# Shaping a minibinder against a bacterial NAD kinase

The target is NAD kinase from Flavobacteriales, possibly just one domain of it: MKAAIYTQKNDLDTFLYLSRFVSELEKRGVKSILYEKMANAMEFSNIFETFTNKSDLQEKGVDLFFTFGGDGTIVNSLLYVQDSEIPVVGVNTGRLGFLASFTKEEIFLELDDIIKGNVKISKRSVIEVVSPREGMFFPYALNDVSISRKETTAMITVDSYINDEFLNIFWGDGLIISTPTGSTAYSLSCGGPIIEPNNNNFVITPIAPHNLNVRPLIVNDDVEIRLRIKSRVPEYSISLDSRLFHLETGVEVHIRKAPFEISLIHPNNLSFYETIRQKLLWGNDKRN

The starting design is a 64-residue helical minibinder: SSELDRQIRELERLAKRLKKRIKRLQRSGDDSDEKKKEIRRLMRELFLTMIELNRVRAKKEKQQ

Backbone model:
Amino acid sequence: MKAAIYTQKNDLDTFLYLSRFVSELEKRGVKSILYEKMANAMEFSNIFETFTNKSDLQEKGVDLFFTFGGDGTIVNSLLYVQDSEIPVVGVNTGRLGFLASFTKEEIFLELDDIIKGNVKISKRSVIEVVSPREGMFFPYALNDVSISRKETTAMITVDSYINDEFLNIFWGDGLIISTPTGSTAYSLSCGGPIIEPNNNNFVITPIAPHNLNVRPLIVNDDVEIRLRIKSRVPEYSISLDSRLFHLETGVEVHIRKAPFEISLIHPNNLSFYETIRQKLLWGNDKRN
Amino acid sequence: SSELDRQIRELERLAKRLKKRIKRLQRSGDDSDEKKKEIRRLMRELFLTMIELNRVRAKKEKQQ
């Protein structure tokens, strides 16, 4: 069995912890394969196997993908795991995340069950930008795809169509198309609802709209969404999770559910509602 | 007593020295490429030292 080790952190405490984690895998007969940038930073390429992409993970027989960091580290794991169906295990290195839900100590209590496959897998839908693809190395997002103005002084107009039927003209700073996973990210800060991850929908959330009476809209995730952007400036921005691209004004964006999902392993004793209480402080509000 | 106990103590001393040296370099405020390379080299040695330490500790536990 092989496990991938992925972190974007480069601090001493994280590396000391990872040395312990690698040792615990070794005790259980599990080989570690390290993210190449992490291994290169440590000059480990002659000592540990490394990965840089999905092909490396598949060809080298990786069975599990461990992340060490926050929810953003799991979102970035999409770039490597893609459609491979390799389960992702998120270990937080600080506070609890919606995705990075194992603590650094609790993971060792469940590690044998994870290795044996005695786990609950949460399937997470992914958004695909079908077109344009030019300049997009990886046209998928776990949280959201957002359209925004490139310059702060010029608003944009987003003519929106669902299954070729006109929906609305959104006028303002932009528009977010979010998965249920992404409903606790950018969409939430723009007034969108929290959605349980096991739902099959998208949330269309306006960014600082000038239109009166616009609201976030939940639609089935089996739709085709087309966005036609109008602006006084020659370019607008599109963001896939945290990856930013610029498109020429007039280029249409076509969005749908990706043909693959991400498999996420969760702790047996942590519910989505408990995560809401801990991260959003629900149930701790004392009034009067 | 055993050779494993001696190995554990030596690895623990080495890890402590490596941690101290890394922390000293990190506090110095110099952000040169040479300093960054030295910190990486020391972190590599520390990581490998901790792996070996854990292997020797595991051998000792099996002998008990």
């Amino acid at each position: 069995m092989k496990a991938a080790i992925y972190t974007q952190k480069n601090d001493l405490d994280t590396f000391l912890y990872l040395s312990r984690f690698v040792s615990e895998l070794e005790k259980r007969g599990v080989k570690s394969i390290l993210y190449e940038k992490m291994a290169n930073a440590m000059e480990f390429s002659n000592i540990f196997e490394t990965f840089t992409n999905k092909s490396d993970l598949q060809e080298k027989g990786v069975d599990l993908f461990f992340t060490f960091g926050g929810d953003g580290t799991i979102v970035n794991s999409l770039l490597y795991v893609q459609d491979s169906e390799i389960p992702v295990v998120g270990v937080n290195t600080g506070r609890l995340g919606f995705l990075a839900s194992f603590t650094k100590e609790e993971i060792f209590l469940e590690l044998d069950d994870i290795i044996k496959g005695n786990v609950k897998i949460s399937k997470r839908s992914v958004i695909e930008v079908v077109s344009p693809r030019e300049g997009m190395f990886f046209p998928y997002a776990l949280n959201d795809v957002s359209i925004s103005r490139k310059e702060t002084t010029a608003m944009i107009t987003v003519d929106s169509y669902i299954n070729d039927e006109f929906l609305n003209i959104f006028w303002g700073d932009g528009l977010i198309i979010s998965t249920p996973t992404g409903s606790t990210a950018y969409s939430l800060s723009c007034g969108g609802p929290i959605i349980e991850p096991n739902n099959n929908n998208f949330v269309i959330t306006p960014i600082a709209p000038h239109n009166l009476n616009v609201r976030p809209l939940i639609v089935n995730d089996d739709v085709e969404i087309r966005l036609r952007i109008k602006s006084r400036v020659p370019e607008y921005s599109i963001s896939l999770d945290s990856r930013l691209f610029h498109l020429e004004t007039g280029v249409e964006v076509h969005i749908r559910k990706a043909p693959f999902e991400i498999s996420l392993i969760h702790p047996n004793n942590l519910s989505f509602y408990e995560t809401i209480r801990q991260k959003l402080l629900w149930g701790n509000d004392k009034r009067n | 007593s055993s050779e494993l106990d001696r190995q554990i103590r030596e690895l623990e001393r080495l890890a402590k020295r490596l941690k101290k040296r890394i922390k000293r370099l990190q506090r110095s405020g110099d952000d040169s490429d040479e300093k960054k390379k030295e910190i990486r080299r020391l972190m590599r040695e520390l990581f490998l030292t901790m792996i070996e330490l854990n292997r020797v500790r595991a051998k000792k536990e099996k002998q008990q």

The site combines helical target residues, including Leu12, Phe15, Leu16, Ser19, Val22 and Met42, with loop residues such as Phe44, Ile47 and Phe48. Polar groups, including Ser23 and Glu26, accompany this largely hydrophobic surface. The binder's second helix supplies most of the starting contacts.

Every structure and verdict here comes from prediction, not measurement. Each round mutates the incumbent, the best design so far, and mutation names always refer to the binder.

## Round 1: L48F+E61Q

Q: Is L48F+E61Q predicted to damage the interface?

A: Yes, binding likely suffers. On helix 2, the binder's Leu48 rests against target Phe44 and Ile47, while its Glu61 only grazes target Lys27. The variant cannot be placed reliably. Phenylalanine may crowd the loop, but we cannot separate the mutations. The starting design stays.

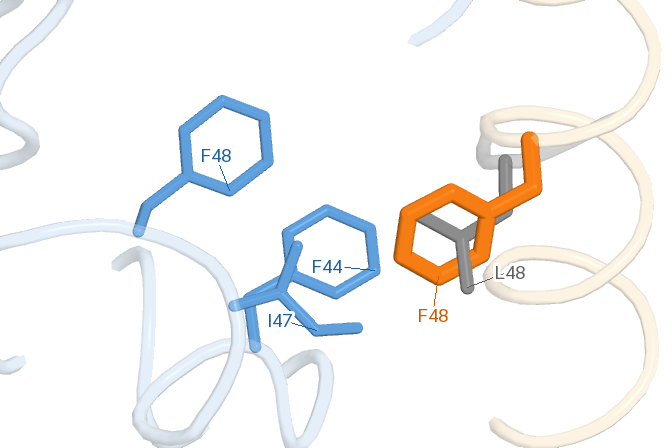
L48F near target Phe44, Ile47 and Phe48, with the old side chain gray, the new one orange and target residues blue. Throughout, dashed lines are the polar contacts of just the one model drawn; the text goes by what most predictions agree on, which may be fewer bonds.

## Round 2: F47A+E61S

Q: Is F47A+E61S expected to be at least as good as the incumbent?

A: No, it falls far short, with no trustworthy docking. The binder's Phe47, on helix 2, nestles among target Phe15, Leu18, Ser19, Phe44 and Phe48. Alanine would leave that space mostly empty, a likelier cause than changing the peripheral Glu61, though neither is isolated.

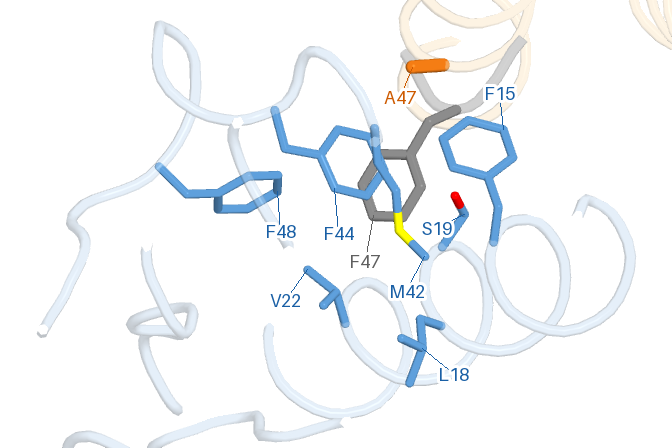
F47A amid target Phe15, Leu18, Ser19, Phe44 and Phe48.

## Round 3: L46A

Q: In what direction, if any, does L46A move predicted binding?

A: Upward. The binder's Leu46, on helix 2, leans on target Leu16, which alanine scarcely reaches. Less contact does not itself explain a gain; perhaps the smaller side chain lets the helix settle more comfortably. L46A enters the incumbent.

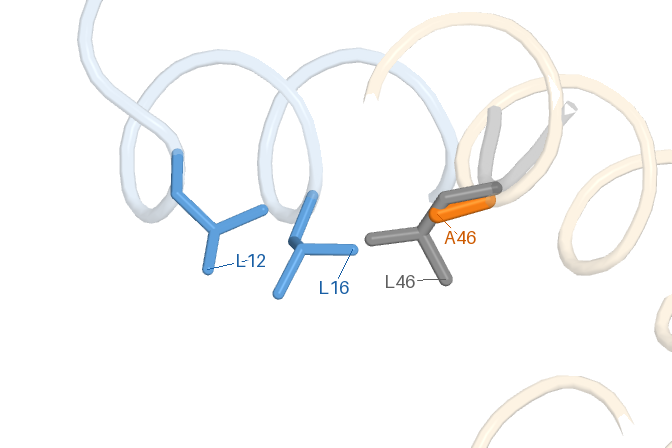
L46A beside target Leu12 and Leu16.

## Round 4: R44W+N54L

Q: Is the predicted effect of R44W+N54L on affinity positive, negative or null?

A: Strongly negative, and the binder's placement becomes uncertain. On helix 2, its Arg44 hydrogen-bonds to the backbone of target Met42 and Glu43, and its Asn54 to target Ser23. Tryptophan lacks arginine's flexible reach and leucine's side chain cannot hydrogen-bond, so either could be responsible.

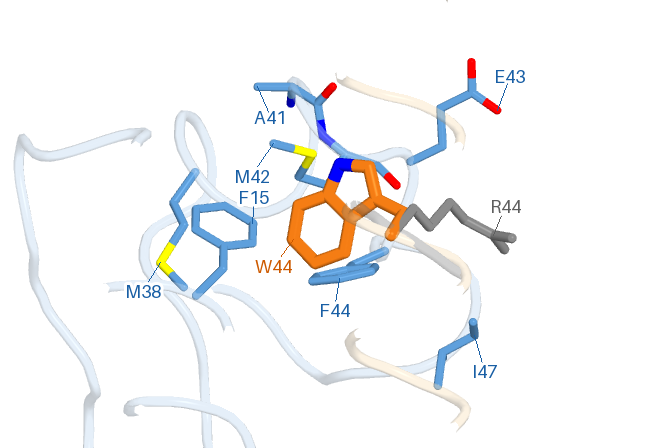
R44W laid onto the earlier design's pose, near target Met42, Glu43 and Phe44.

## Round 5: M43V+L48W

Q: If we introduce M43V+L48W, should we expect improvement?

A: No, expect a steep decline, without a dependable pose. The binder's Met43, on helix 2, meets target Leu12, Phe15 and Met42, and valine may be too short to do so. Tryptophan could also crowd target Phe44 and Ile47. Both aromatic replacements of binder Leu48 have now fared badly, but each had a companion mutation.

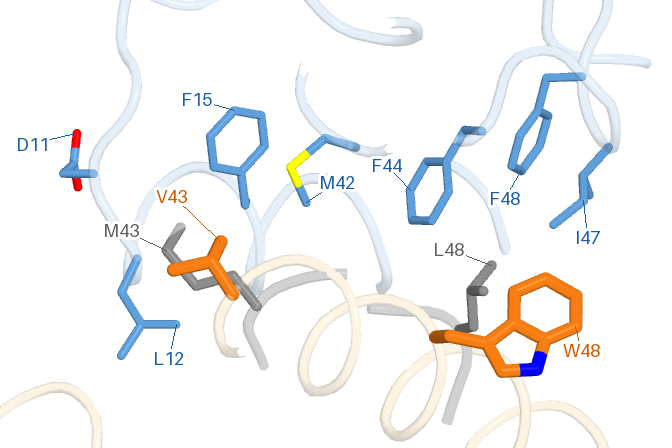
M43V+L48W with target Leu12, Phe15, Met42, Phe44 and Ile47.

## Round 6: M43I

Q: Assume we introduce M43I. Is binding predicted to drop?

A: No, it is predicted to rise. Isoleucine keeps methionine's contacts with target Leu12, Phe15 and Met42 and adds Asp11. Stiffer than methionine and larger than valine, it may fill this spot more snugly. M43I joins L46A in the incumbent.

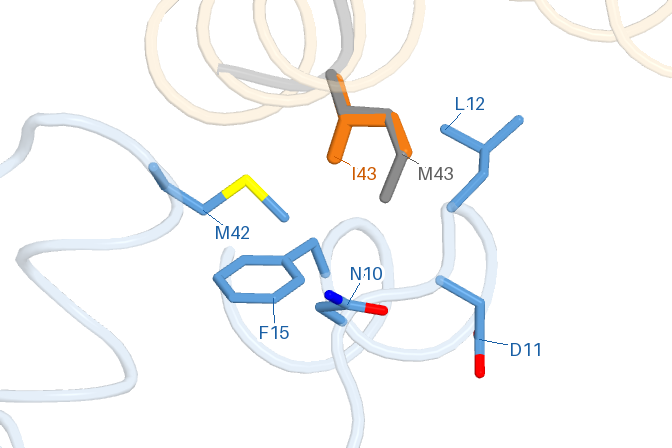
M43I among target Asp11, Leu12, Phe15 and Met42.

## Round 7: K19E

Q: Is K19E expected to harm the interface?

A: Yes, binding likely weakens. The binder's Lys19, on helix 1, lies against target Leu16, whereas glutamate only brushes Leu12 and Leu16. Lysine's long hydrocarbon stem probably covers leucine better than a shorter, acidic side chain can. Lysine stays.

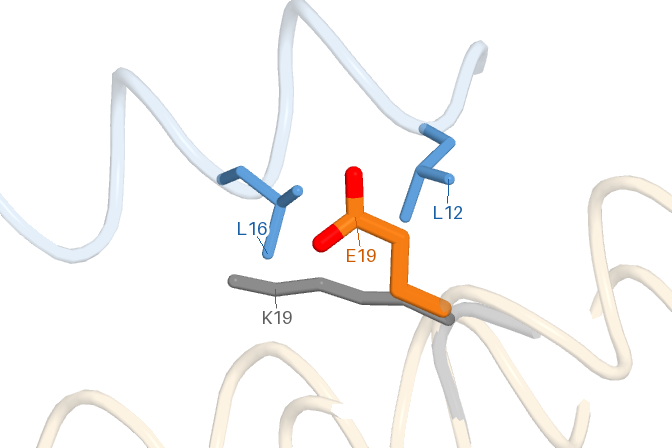
K19E beside target Leu12 and Leu16.

## Round 8: F47H

Q: Does F47H match or beat the incumbent in predicted binding?

A: No, it misses by a wide margin and yields no convincing complex. Histidine keeps a ring, but a smaller, polar one, which probably suits the greasy pocket of target Phe15, Leu18, Phe44 and Phe48 poorly. This time the loss traces to binder position 47 alone.

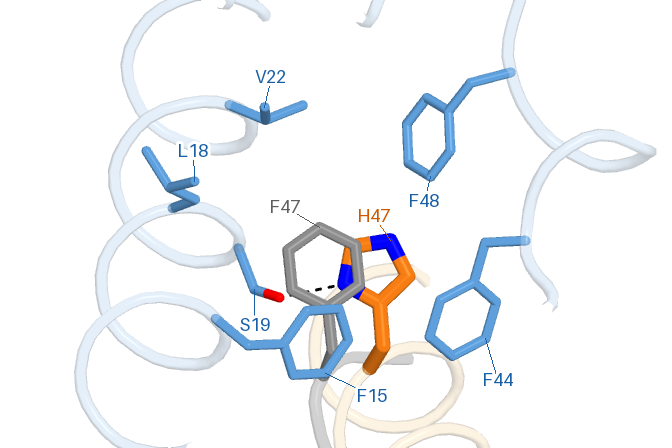
F47H amid target Phe15, Leu18, Phe44 and Phe48.

## Round 9: I22Y+R40F

Q: Which way, if any, does I22Y+R40F shift modelled binding?

A: Upward. On helix 1, the binder's Tyr22 maintains isoleucine's contact with target Leu12. On helix 2, its Arg40 only skims target Ala41 and Met42, whereas Phe40 sits against Asn10 and Met42. The ring plausibly buries more surface, but the credit belongs to the pair. Both enter the incumbent.

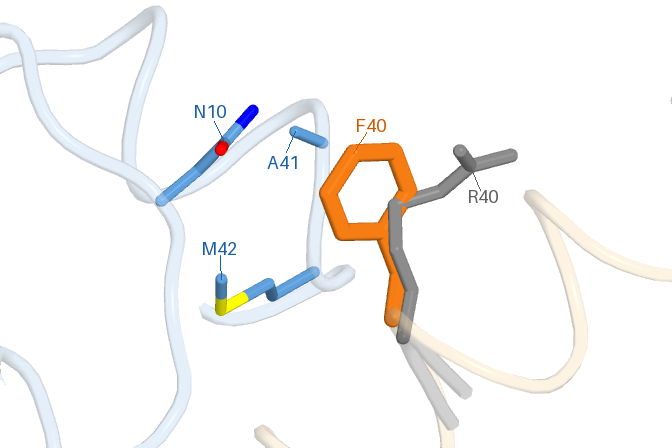
R40F near target Asn10, Ala41 and Met42.

## Round 10: R44K+M50I

Q: Does R44K+M50I have a positive, negative or null effect on expected affinity?

A: Negative, heavily so, with no reliable pose. Lysine keeps the charge of binder Arg44 but lacks the forked guanidinium group that bonds to the backbone of target Met42 and Glu43. That geometry may matter, as round 4 also suggests. However, binder Met50, which grazes target Leu16 and Ser19 from helix 2, changes too.

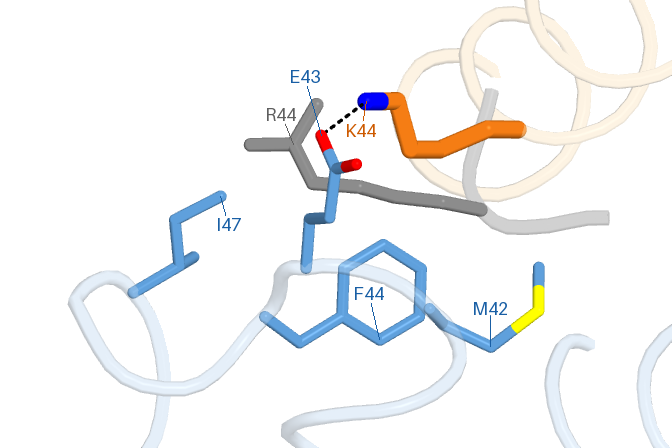
R44K beside target Met42, Glu43 and Phe44.

## Round 11: F47V

Q: Should we expect F47V to improve the binder?

A: No, expect a large decline. Of phenylalanine's target partners, valine retains only Phe15. The pose shifts: binder Phe40 leaves target Asn10 for Asp11, Leu12 and Phe15, while binder Ile43 loses Asp11 and Phe15. Hydrophobicity without sufficient size seems unable to hold the helix in place.

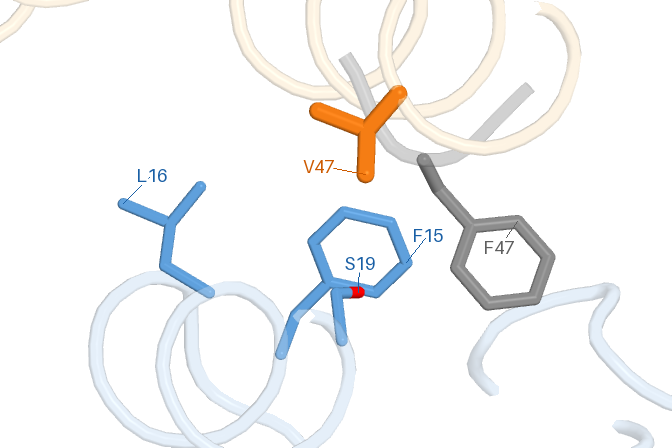
F47V, with the old binder laid onto the new pose, near target Phe15, Leu16 and Ser19.

## Round 12: F40Y+I51V

Q: Suppose we make F40Y+I51V. Is binding predicted to fall?

A: Yes, sharply, and no credible docking emerges. Tyrosine adds a hydroxyl to the binder ring that meets target Asn10 and Met42. Valine shortens binder Ile51, which fits against target Ser19 and Val22 from helix 2. This pair alone cannot tell us which matters.

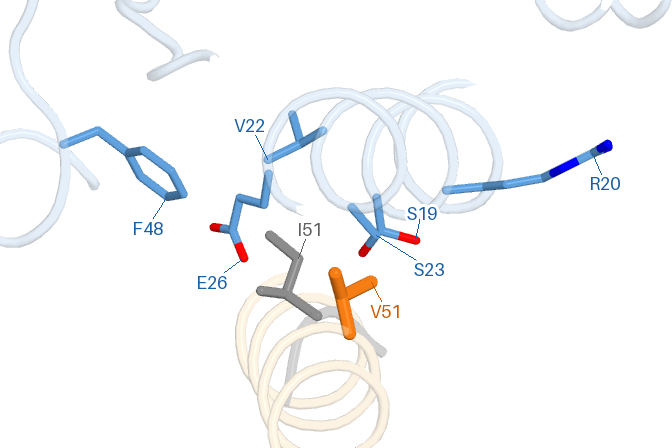
I51V laid onto the earlier design's pose, near target Ser19, Val22 and Phe48.

## Round 13: I51V

Q: Is I51V by itself predicted to damage the interface?

A: Yes, binding likely suffers badly. Valine gives up target Ser19 and Val22 and meets Glu26 and Phe48 instead. Isoleucine's extra carbon apparently secures a close fit. This mutation could account for round 12, leaving F40Y unresolved.

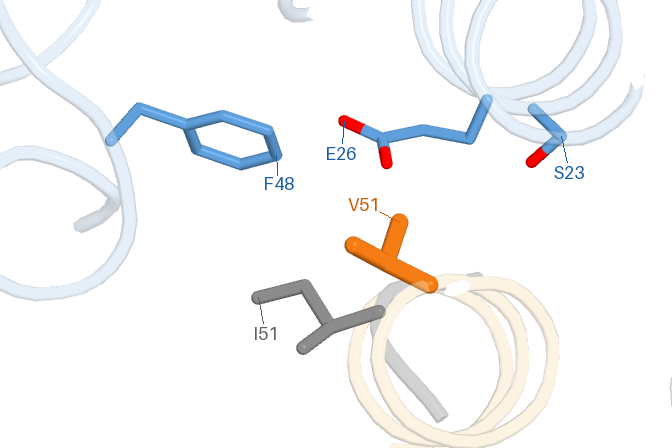
I51V, with the old binder laid onto the new pose, near target Ser23, Glu26 and Phe48.

## Round 14: F47Y

Q: We need predicted binding no worse than the incumbent's. Does F47Y clear that bar?

A: No, it lands far below. Tyrosine leaves the pocket to lie against target Ser19, Arg20 and Ser23, perhaps because its hydroxyl is hard to bury. The binder shifts, losing contacts with target Asn10, Leu12 and Leu16, and its Lys19 approaches the like-charged target Arg20. A new salt bridge (binder Glu12 to target Lys27) and hydrogen bond (binder Tyr22 to target Asp13) do not compensate.

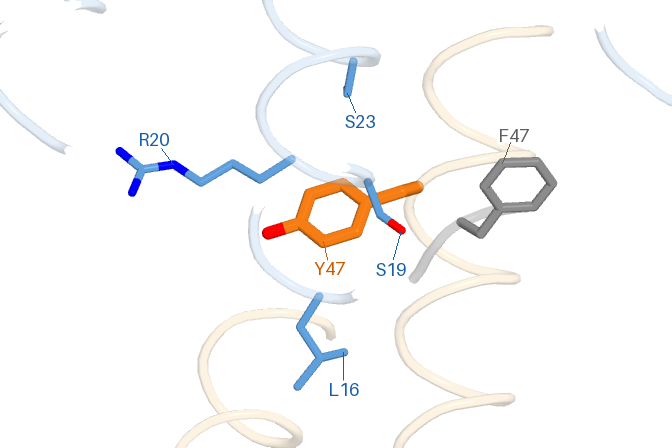
F47Y, with the old binder laid onto the new pose, near target Ser19, Arg20 and Ser23.

## The final design

The best design dates from round 9 and carries I22Y+R40F+M43I+L46A: SSELDRQIRELERLAKRLKKRYKRLQRSGDDSDEKKKEIFRLIREAFLTMIELNRVRAKKEKQQ

It is predicted to bind far better than the start, with a confidently modelled interface.

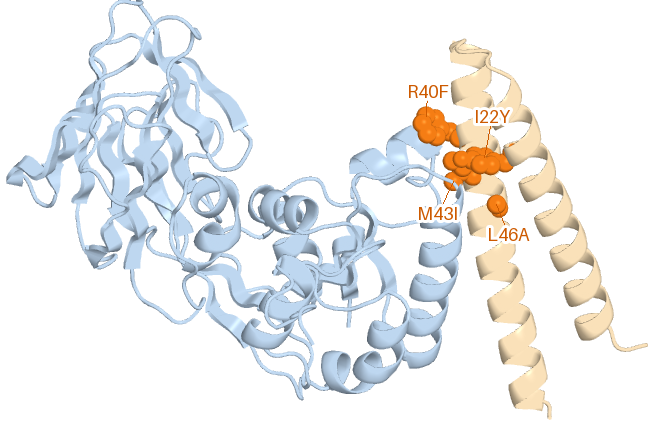
The final complex, with the target pale blue, the binder pale orange and side chains that differ from the start as orange spheres.

## What this target wants

Above all, the predictions favor phenylalanine at binder position 47, filling the pocket of target Phe15, Leu18, Phe44 and Phe48. Smaller or more polar replacements all fare much worse. They also favor isoleucine on either side: at binder position 43 against target Leu12, Phe15 and Met42, and at 51 against target Ser19 and Val22.

Around this core, they prefer alanine to leucine at binder position 46 and lysine to glutamate at 19, both near target Leu16. The binder's Tyr22 and Phe40 are favored as a pair.

The modelled polar anchors are binder Arg44 on the target's loop backbone, binder Asn54 on target Ser23, and binder Arg55 in a salt bridge with target Glu26. The first two are changed only in paired mutations and the last never, so retaining them is a precaution, as is avoiding aromatics at binder position 48. The predictions argue most clearly against altering binder Phe47 or trimming Ile51, where even a single added or missing heavy atom is costly.